# Antibody substitutions against cold shock protein CspA

The target is CspA from Alphaproteobacteria, a member of a family of small proteins that bind single-stranded nucleic acids. The site spans an aromatic patch on its strands, a short helix and a largely basic strand-and-loop segment.

Target sequence: MAAGTVKWFNAQKGFGFIQPEDGSADAFVHISAVEQAGQQTLSEGQAVTYDLERGRNGKSSAVNLKIG

Starting antibody Fv: VH: QVQLQQPGAELVKPGASVKLSCKASGYGFFIFNFNWVKQRPGQGLEWIGNIFAFDGDTHYNEKFKNKATLTVDTSSSTAYMQLSSLTSDDSAVYYCANDTLYDDYWGQGTLVTVSA VL: DIVMTQAAPSVPVTPGESVSISCRSSKSLKDSNGKDQLYWFLQRPGQSPQLLIYRASNRASGVPDRFSGSGSGTAFTLRISRVEAEDVGVYYCLQAIEVPQTFGAGTKLELK

Structure prediction before any mutation:
């Protein structure tokens, strides 16, 4: 479980980034993870907690989002 | 709601090249990881490679590194696989498939027939 | 390359039976997060493959709960409870822990 702040999210493009509070590299977030959290989009500056999960392409993305 | 459209068939001559298309609709094209999979008649599935549309990051099965070239065109939301120096061993159905975190979307496949 | 072995090339079944399909890998499929990068697909006759199970045990969207995946590391099982006629087809496992990704040879589920 990691914590961070939404850097930006574009619902039309279907992705965005979360800035981790620990200063590590920005976390990619796919719109499907946002929809799984019951949201249609994310807003810059929102505090979120999340897990990192490796996809089939070997890249990690944010999942199990919780806002606030 | 994600759909991948592939042409149904391509008839080509030995030694030629063919460029197979995979047009995506639905979510934004940049989030898709496009896989290409070969299936000879009556045979199993063989992974050719993938390309991530966001940054063009590409990985190949070494068996296909001199056979297949994967590209994307973001302006047309289309992934491509070019097959070169075709032989009868290349006759197969070629699928494009897109994975998301939770699901897959597959095209219907393109039957490539290499015949003199 | 990681070799994926599905020992049974076919399994005959009567509708209503439960069956298990096994898949073994020549190397551990666990990623650095402890998740198994093992995927199950069904290819029905004349159709494209369909994802059933991702990361060993999670059902993909729209997949009935009579399909379940289990196992870890190098040994994995797909279980189909109360087989229906629509479940006929070839089941493939896929590893996605390293390049090249590799499929098993498939297990054909056939009605008796």
């Amino acid at each position: 479980m990691a914590a961070g702040t939404v850097k930006w999210f574009n619902a039309q493009k279907g992705f965005g980034f979360i800035q981790p509070e620990d200063g590590s590299a920005d976390a990619f977030v796919h719109i499907s993870a946002v929809e799984q959290a019951g949201q249609q989009t994310l807003s810059e500056g929102q505090a979120v907690t999340y897990d990192l999960e490796r996809g089939r392409n070997g890249k990690s993305s944010a999942v199990n989002l919780k806002i606030g | 709601q994600v759909q991948l459209q592939q042409p149904g068939a391509e008839l080509v001559k030995p030694g030629a090249s063919v460029k197979l298309s995979c047009k995506a609709s639905g979510y934004g094209f940049f989030i898709f990881n496009f896989n290409w999979v070969k299936q000879r008649p009556g045979q199993g599935l063989e992974w050719i490679g993938n390309i991530f549309a966001f940054d063009g990051d590409t990985h190949y099965n070494e068996k296909f590194k001199n056979k297949a070239t994967l590209t994307v065109d973001t302006s047309s939301s289309t992934a491509y696989m070019q097959l070169s120096s075709l032989t009868s061993d290349d006759s197969a159905v070629y699928y494009c498939a897109n994975d998301t975190l939770y699901d897959d979307y597959w095209g219907q496949g393109t039957l490539v027939t290499v015949s003199a | 390359d990681i070799v994926m072995t599905q020992a049974a090339p076919s399994v005959p079944v009567t509708p209503g039976e439960s069956v298990s399909i096994s898949c073994r890998s020549s190397k551990s499929l666990k990623d650095s997060n402890g998740k198994d990068q093992l995927y199950w697909f069904l290819q029905r006759p004349g159709q494209s493959p369909q994802l059933l199970i991702y990361r060993a045990s999670n059902r993909a969207s729209g997949v009935p709960d009579r399909f379940s995946g289990s196992g870890s590391g190098t040994a994995f099982t797909l279980r189909i409870s109360r087989v229906e006629a629509e479940d006929v087809g070839v089941y493939y496992c896929l590893q996605a822990i390293e390049v090249p990704q590799t499929f098993g040879a498939g297990t054909k589920l056939e009605l008796k």

All structures and outcomes here are computational predictions, untested by experiment. Numbering is sequential along each chain. Antibody residues are marked VH or VL; unmarked residues are CspA's.

## Step 1: phenylalanine in place of VH Ile31, glutamine in place of VL Ala96

VH Ile31 rests against Phe15 and His30, while VL Ala96 touches Arg56 and hydrogen-bonds through its backbone to Arg54. The variant scores below the start, which remains the working design. It cannot be placed reliably on CspA, so contacts offer no explanation.

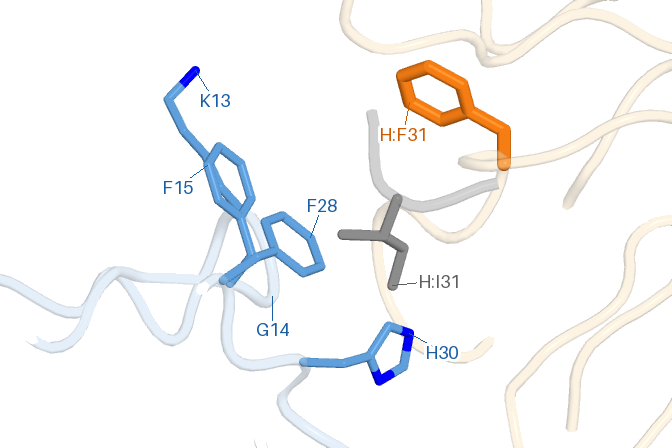
Phenylalanine (orange) in place of VH Ile31 (gray), overlaid on the earlier pose beside CspA's Phe15 and His30 (blue). In every panel, a dashed line is a polar contact in that particular model; some don't hold up in repeat predictions, and the text doesn't count them.

## Step 2: tyrosine in place of VH Gly28, glutamate in place of VL Ser32

VH Gly28 only grazes Gln12 and Lys13; VL Ser32 has no lasting contact. The pair is predicted to be beneficial and enters the working design. The tyrosine covers Gln12, Lys13, Gly14 and CspA's Ile31, and the glutamate forms a salt bridge with Arg54. Added surface, charge pairing or both could be responsible.

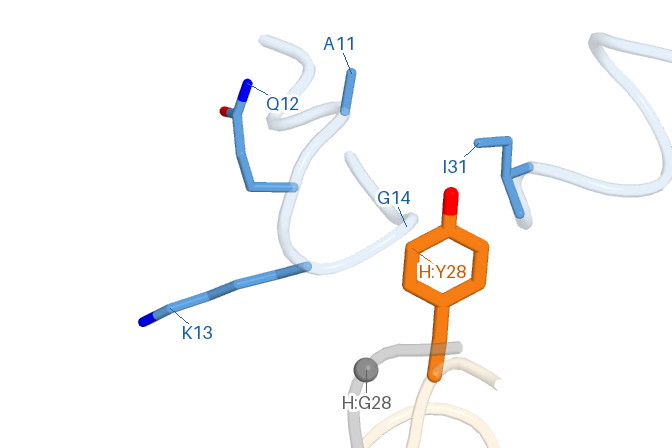
Tyrosine in place of VH Gly28, with CspA's Gln12, Lys13 and Ile31.

## Step 3: tryptophan in place of both VH Tyr28 and VH Asn50, valine in place of VH Leu101, asparagine in place of VH Tyr102

VH Tyr28 covers the Gln12 loop and VH Tyr102 meets Ser32 and Gln36; the other two make glancing contacts. This set scores below the working design and is dropped. VH Trp28 contacts His30 but leaves the loop, and the asparagine trades helix packing for a hydrogen bond to Gln36. These losses may outweigh VH Trp50's contacts with Asn57 and Lys59.

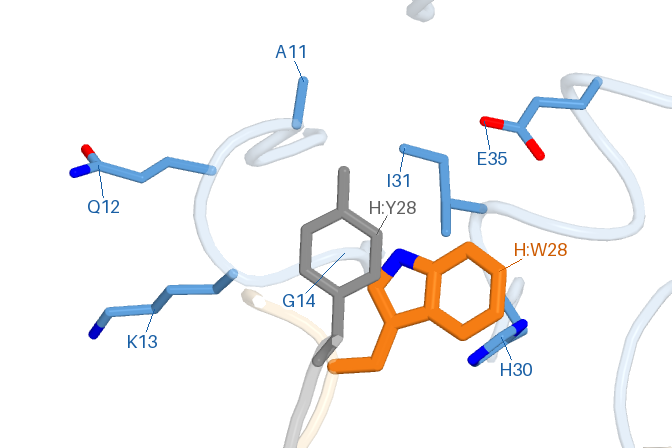
Tryptophan in place of VH Tyr28, with CspA's Gln12, His30 and Ile31.

## Step 4: tryptophan in place of VH Phe54, asparagine in place of VL Asp31

VH Phe54 sits on Phe15, Phe17 and Phe28, and VL Asp31 lies against Arg54. The prediction is deleterious, so neither substitution stays. Tryptophan reaches only Phe28, perhaps being too bulky for the patch, while the uncharged asparagine scarcely meets Arg54.

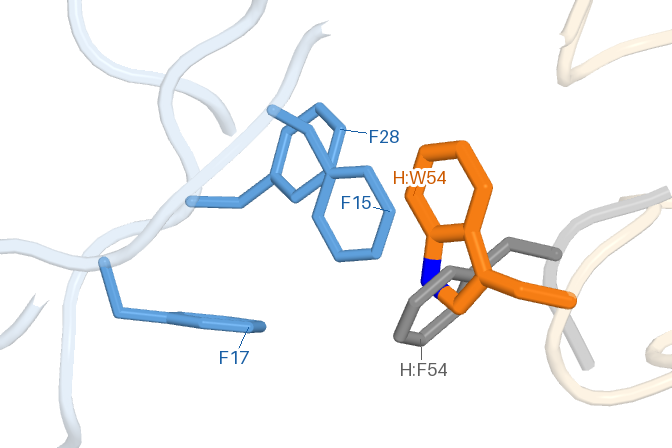
Tryptophan in place of VH Phe54, with Phe15, Phe17 and Phe28.

## Step 5: glycine in place of VH Tyr28, phenylalanine in place of VH Tyr102

These tyrosines contact the Gln12 loop and the helix, respectively. Replacing both is predicted to be neutral, and the working design stands. Glycine gives up the loop packing, while phenylalanine adds Ala33 and Val63, so a loss and a gain may cancel.

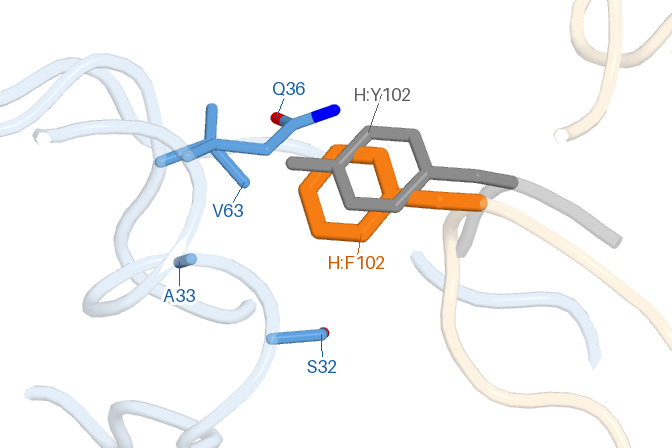
Phenylalanine in place of VH Tyr102, with Ala33, Gln36 and Val63.

## Step 6: phenylalanine in place of VH Tyr102, glutamate in place of VH Asp104

VH Tyr102 touches Ser32 and Gln36, and VH Asp104 pairs with Arg56. The variant scores above the working design and replaces it. Phenylalanine again reaches the nonpolar Val63, the longer acid keeps the salt bridge, and VH Asn35 gains a hydrogen bond to Arg56. Either substitution could account for the gain.

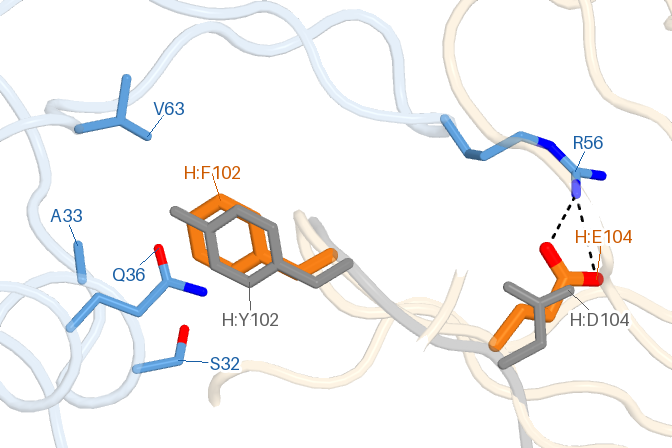
Phenylalanine in place of VH Tyr102 and glutamate in place of VH Asp104, with Val63 and Arg56.

## Step 7: lysine in place of VH Ile31, arginine in place of VH Phe102, serine in place of VL Asn33, valine in place of VL Ala96

VH Ile31 contacts Phe15 and Phe28, and VH Phe102 the helix and Val63. VL Asn33 hydrogen-bonds to Ser60; VL Ala96 brushes Arg54 and Arg56. Predicted to be strongly deleterious, the set is discarded. The new arginine pairs with Glu53 and the valine meets Arg56, but both charged replacements abandon hydrophobic contacts, a likely cost. The Ser60 bond also disappears.

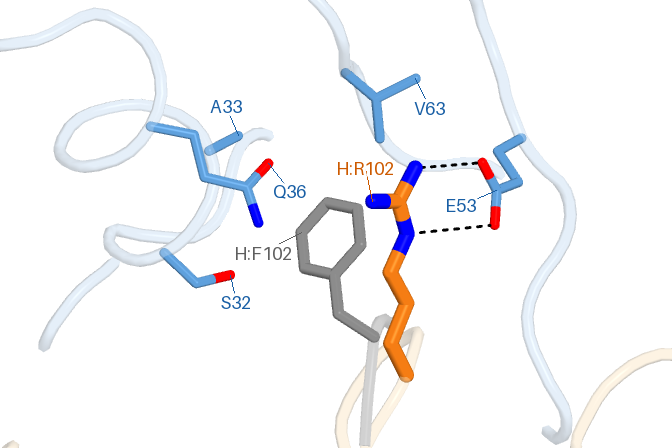
Arginine in place of VH Phe102, with Gln36, Glu53 and Val63.

## Step 8: tyrosine in place of VH Phe54, serine in place of VL Glu32, leucine in place of VL Asn33, aspartate in place of VL Glu98

The first three residues contact the aromatic patch, Arg54 and Ser60, respectively; VL Glu98 has no regular partner. The variant scores about level with the working design and is not adopted. Tyrosine keeps all three phenylalanine contacts. Leucine's packing against Leu52 and Glu53 may help offset the lost salt bridge and hydrogen bond.

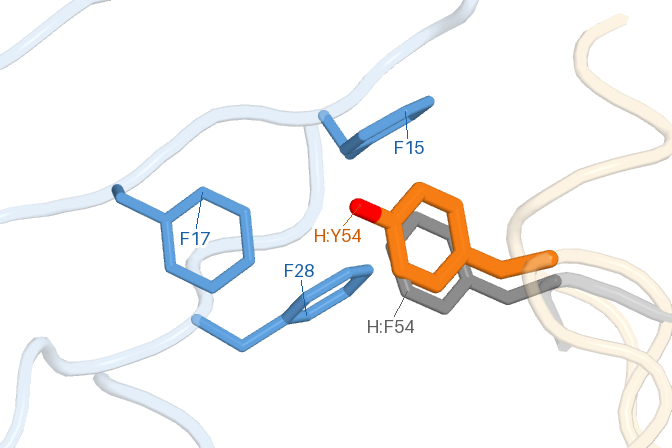
Tyrosine in place of VH Phe54, with Phe15, Phe17 and Phe28.

## Step 9: tyrosine in place of both VH Phe34 and VH Phe54, isoleucine in place of VH Leu101, glutamate in place of VL Ile97

VH Phe34 lacks a stable contact, VH Phe54 covers the aromatic patch, VH Leu101 touches Val63, and VL Ile97's backbone bonds to Arg54. The combination is predicted to be beneficial and is carried forward. The isoleucine adds His30, Glu53 and Arg54, while the glutamate adds a salt bridge to Arg54. Both plausibly help, though neither is tested alone.

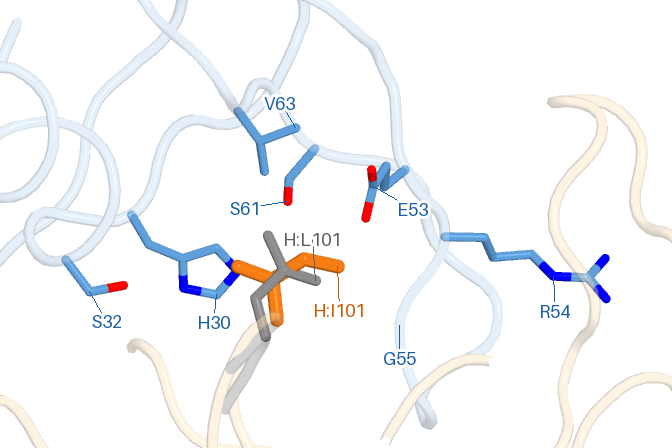
Isoleucine in place of VH Leu101, with His30, Glu53, Arg54 and Val63.

## Step 10: glutamine in place of VH Ile31, threonine in place of VH Asn33

VH Ile31 lies on Gly14 and Phe15, and VH Asn33 on Asn57. The pair scores far below the working design and is rejected. Glutamine hydrogen-bonds to His30 and threonine to Asn57, but these bonds apparently cannot repay the loss of Phe15 packing and three VH contacts with Arg56.

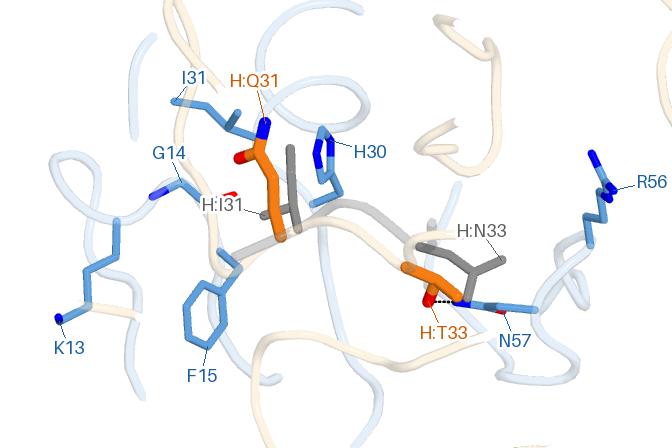
Glutamine in place of VH Ile31 and threonine in place of VH Asn33, with Phe15, His30 and Asn57.

## Step 11: lysine in place of VH Ile31, tryptophan in place of VH Tyr54, valine in place of VH His59, glutamate in place of VL Lys35

VH Ile31 and VH Tyr54 share the aromatic patch, VH His59 skims Asn57, and VL Lys35 pairs with Glu53. The predicted effect is strongly deleterious; nothing is kept. The new lysine and valine find no partner, tryptophan retains only Phe17, and the glutamate sits near the like-charged Glu53. Lost packing and repulsion probably combine.

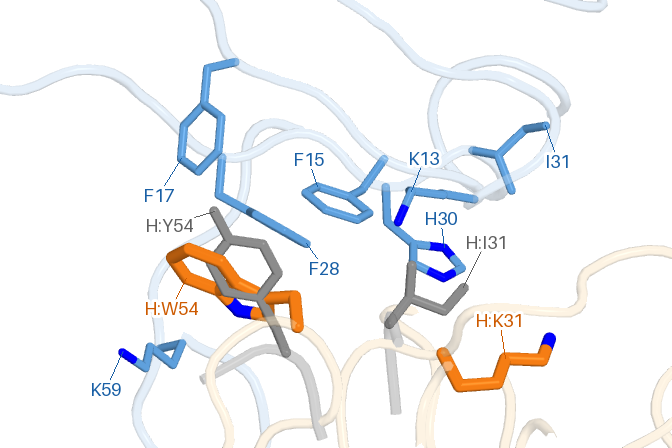
Lysine in place of VH Ile31 and tryptophan in place of VH Tyr54, with Phe15, Phe17 and Phe28.

## Step 12: tryptophan in place of VH Asn33, proline in place of VH Asn50

VH Asn33 touches Asn57, and VH Asn50 hydrogen-bonds to Arg56's backbone. This variant falls far below the working design and is set aside. Both replacements contact Asn57, but proline cannot supply that hydrogen bond, which may explain part of the drop.

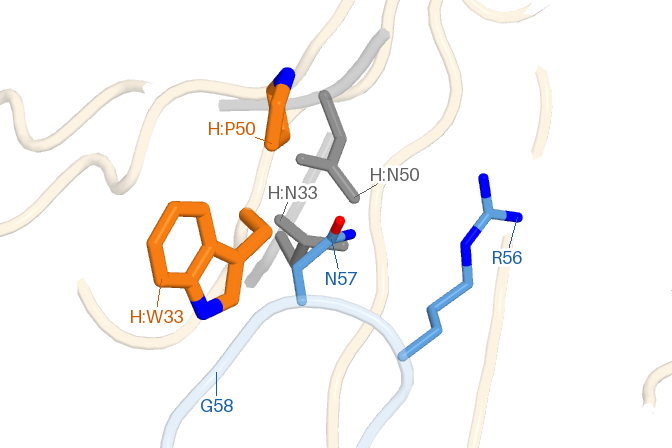
Tryptophan in place of VH Asn33 and proline in place of VH Asn50, with Arg56 and Asn57.

## Step 13: tyrosine in place of VH Phe102, leucine in place of VL Asn33

VH Phe102 rests on the helix and Val63; VL Asn33 touches Leu52 and bonds to Ser60. The substitutions are predicted to be deleterious and are not retained. Tyrosine adds a hydrogen bond to Gln36, but leucine loses the one to Ser60. Reduced packing on Phe17 and Phe28 elsewhere may also matter.

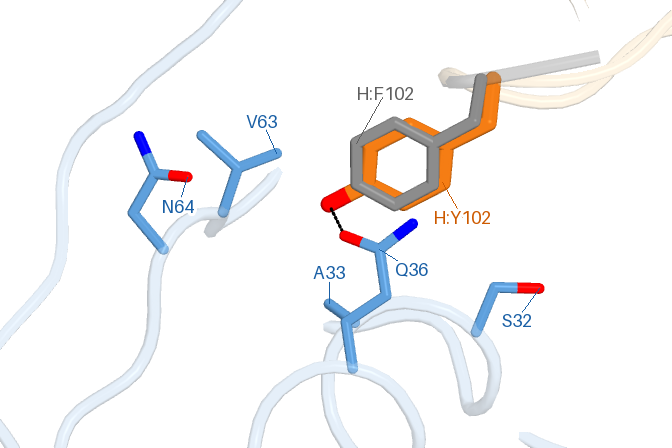
Tyrosine in place of VH Phe102, with Ser32, Gln36 and Val63.

## Step 14: tyrosine in place of VH Phe30, proline in place of VH Asn50, asparagine in place of VH Asp99, histidine in place of VL Arg55

VH Phe30 contacts Lys13 and Phe15, VH Asn50 and VH Asp99 engage Arg56, and VL Arg55 pairs with Glu53. Scoring far below the working design, the set is dropped. Tyrosine preserves its position's contacts, but proline and asparagine meet Asn57 instead of Arg56, and histidine loses the salt bridge. Disruption of this polar network is a likely cause.

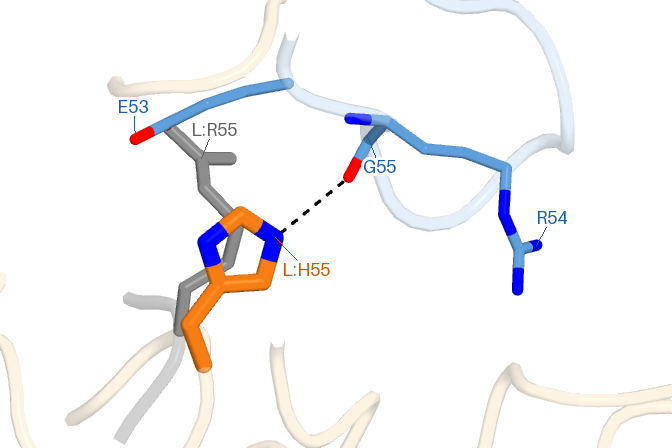
Histidine in place of VL Arg55, with Glu53 and Arg54.

## Step 15: isoleucine in place of VH Glu104, aspartate in place of VL Tyr39

Both original residues engage Arg56, the glutamate by charge and the tyrosine by packing. The change is predicted to be strongly deleterious, leaving the working design as it is. Aspartate takes over the salt bridge, but VH Asn35 and VH Asn50 lose their bonds to Arg56, suggesting that the acid's placement matters.

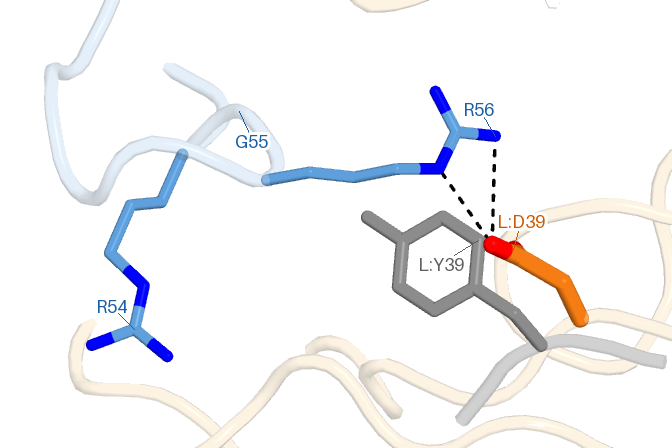
Aspartate in place of VL Tyr39, with Arg54 and Arg56.

## Step 16: leucine in place of VH Phe30, arginine in place of VH Gly56, aspartate in place of VH Thr100, asparagine in place of VH Asp103

VH Phe30 touches Lys13 and Phe15, VH Thr100 grazes His30 and Ser32, and the others lack persistent contacts. The variant scores above the working design and is adopted. Leucine keeps Phe15, while the arginine and asparagine make little or no contact. The aspartate lies against His30 and hydrogen-bonds to Ser32, a plausible contribution that is not isolated here.

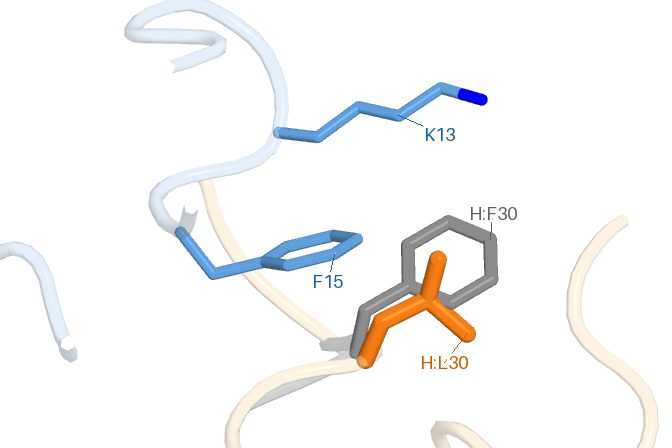
Leucine in place of VH Phe30, with Lys13 and Phe15.

## The resulting design

The best design combines steps 2, 6, 9 and 16. It scores far above the start, and its interface is predicted with confidence.

Final sequence: VH: QVQLQQPGAELVKPGASVKLSCKASGYYFLIFNYNWVKQRPGQGLEWIGNIFAYDRDTHYNEKFKNKATLTVDTSSSTAYMQLSSLTSDDSAVYYCANDDIFNEYWGQGTLVTVSA VL: DIVMTQAAPSVPVTPGESVSISCRSSKSLKDENGKDQLYWFLQRPGQSPQLLIYRASNRASGVPDRFSGSGSGTAFTLRISRVEAEDVGVYYCLQAEEVPQTFGAGTKLELK

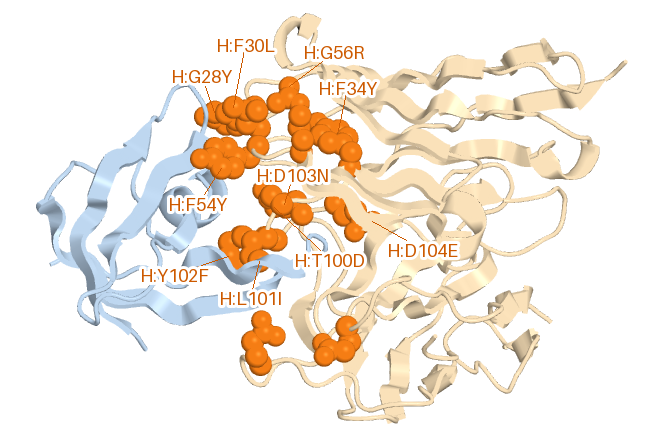
The final complex, with CspA pale blue, the antibody pale orange and side chains differing from the start as orange spheres.

## What CspA wants from a binder

Because the substitutions come in groups, preferences at single positions are inferences. On the aromatic patch, the predictions favor isoleucine at VH 31 and phenylalanine or tyrosine at VH 54, with VH Tyr28 covering the neighboring loop. Near the helix and Val63 they favor the hydrophobic VH Ile101 and VH Phe102, beside a hydrogen-bonding VH Asp100.

Along the charged segment they favor well-placed opposite charges: VH Glu104 for Arg56, VL Glu32 and VL Glu97 for Arg54, and VL Lys35 and VL Arg55 for Glu53. VH Asp55 and VH Asp57, never varied, pair with Lys59. Arg56 is further held by VH Asn35, VH Asn50, VH Asp99 and VL Tyr39.

The predictions disfavor variants with polar or charged residues at VH 31, tryptophan at VH 54, proline at VH 50 or an acid at VL 35. New hydrogen bonds and salt bridges tend not to compensate when aromatic packing or the network around Arg56 is broken.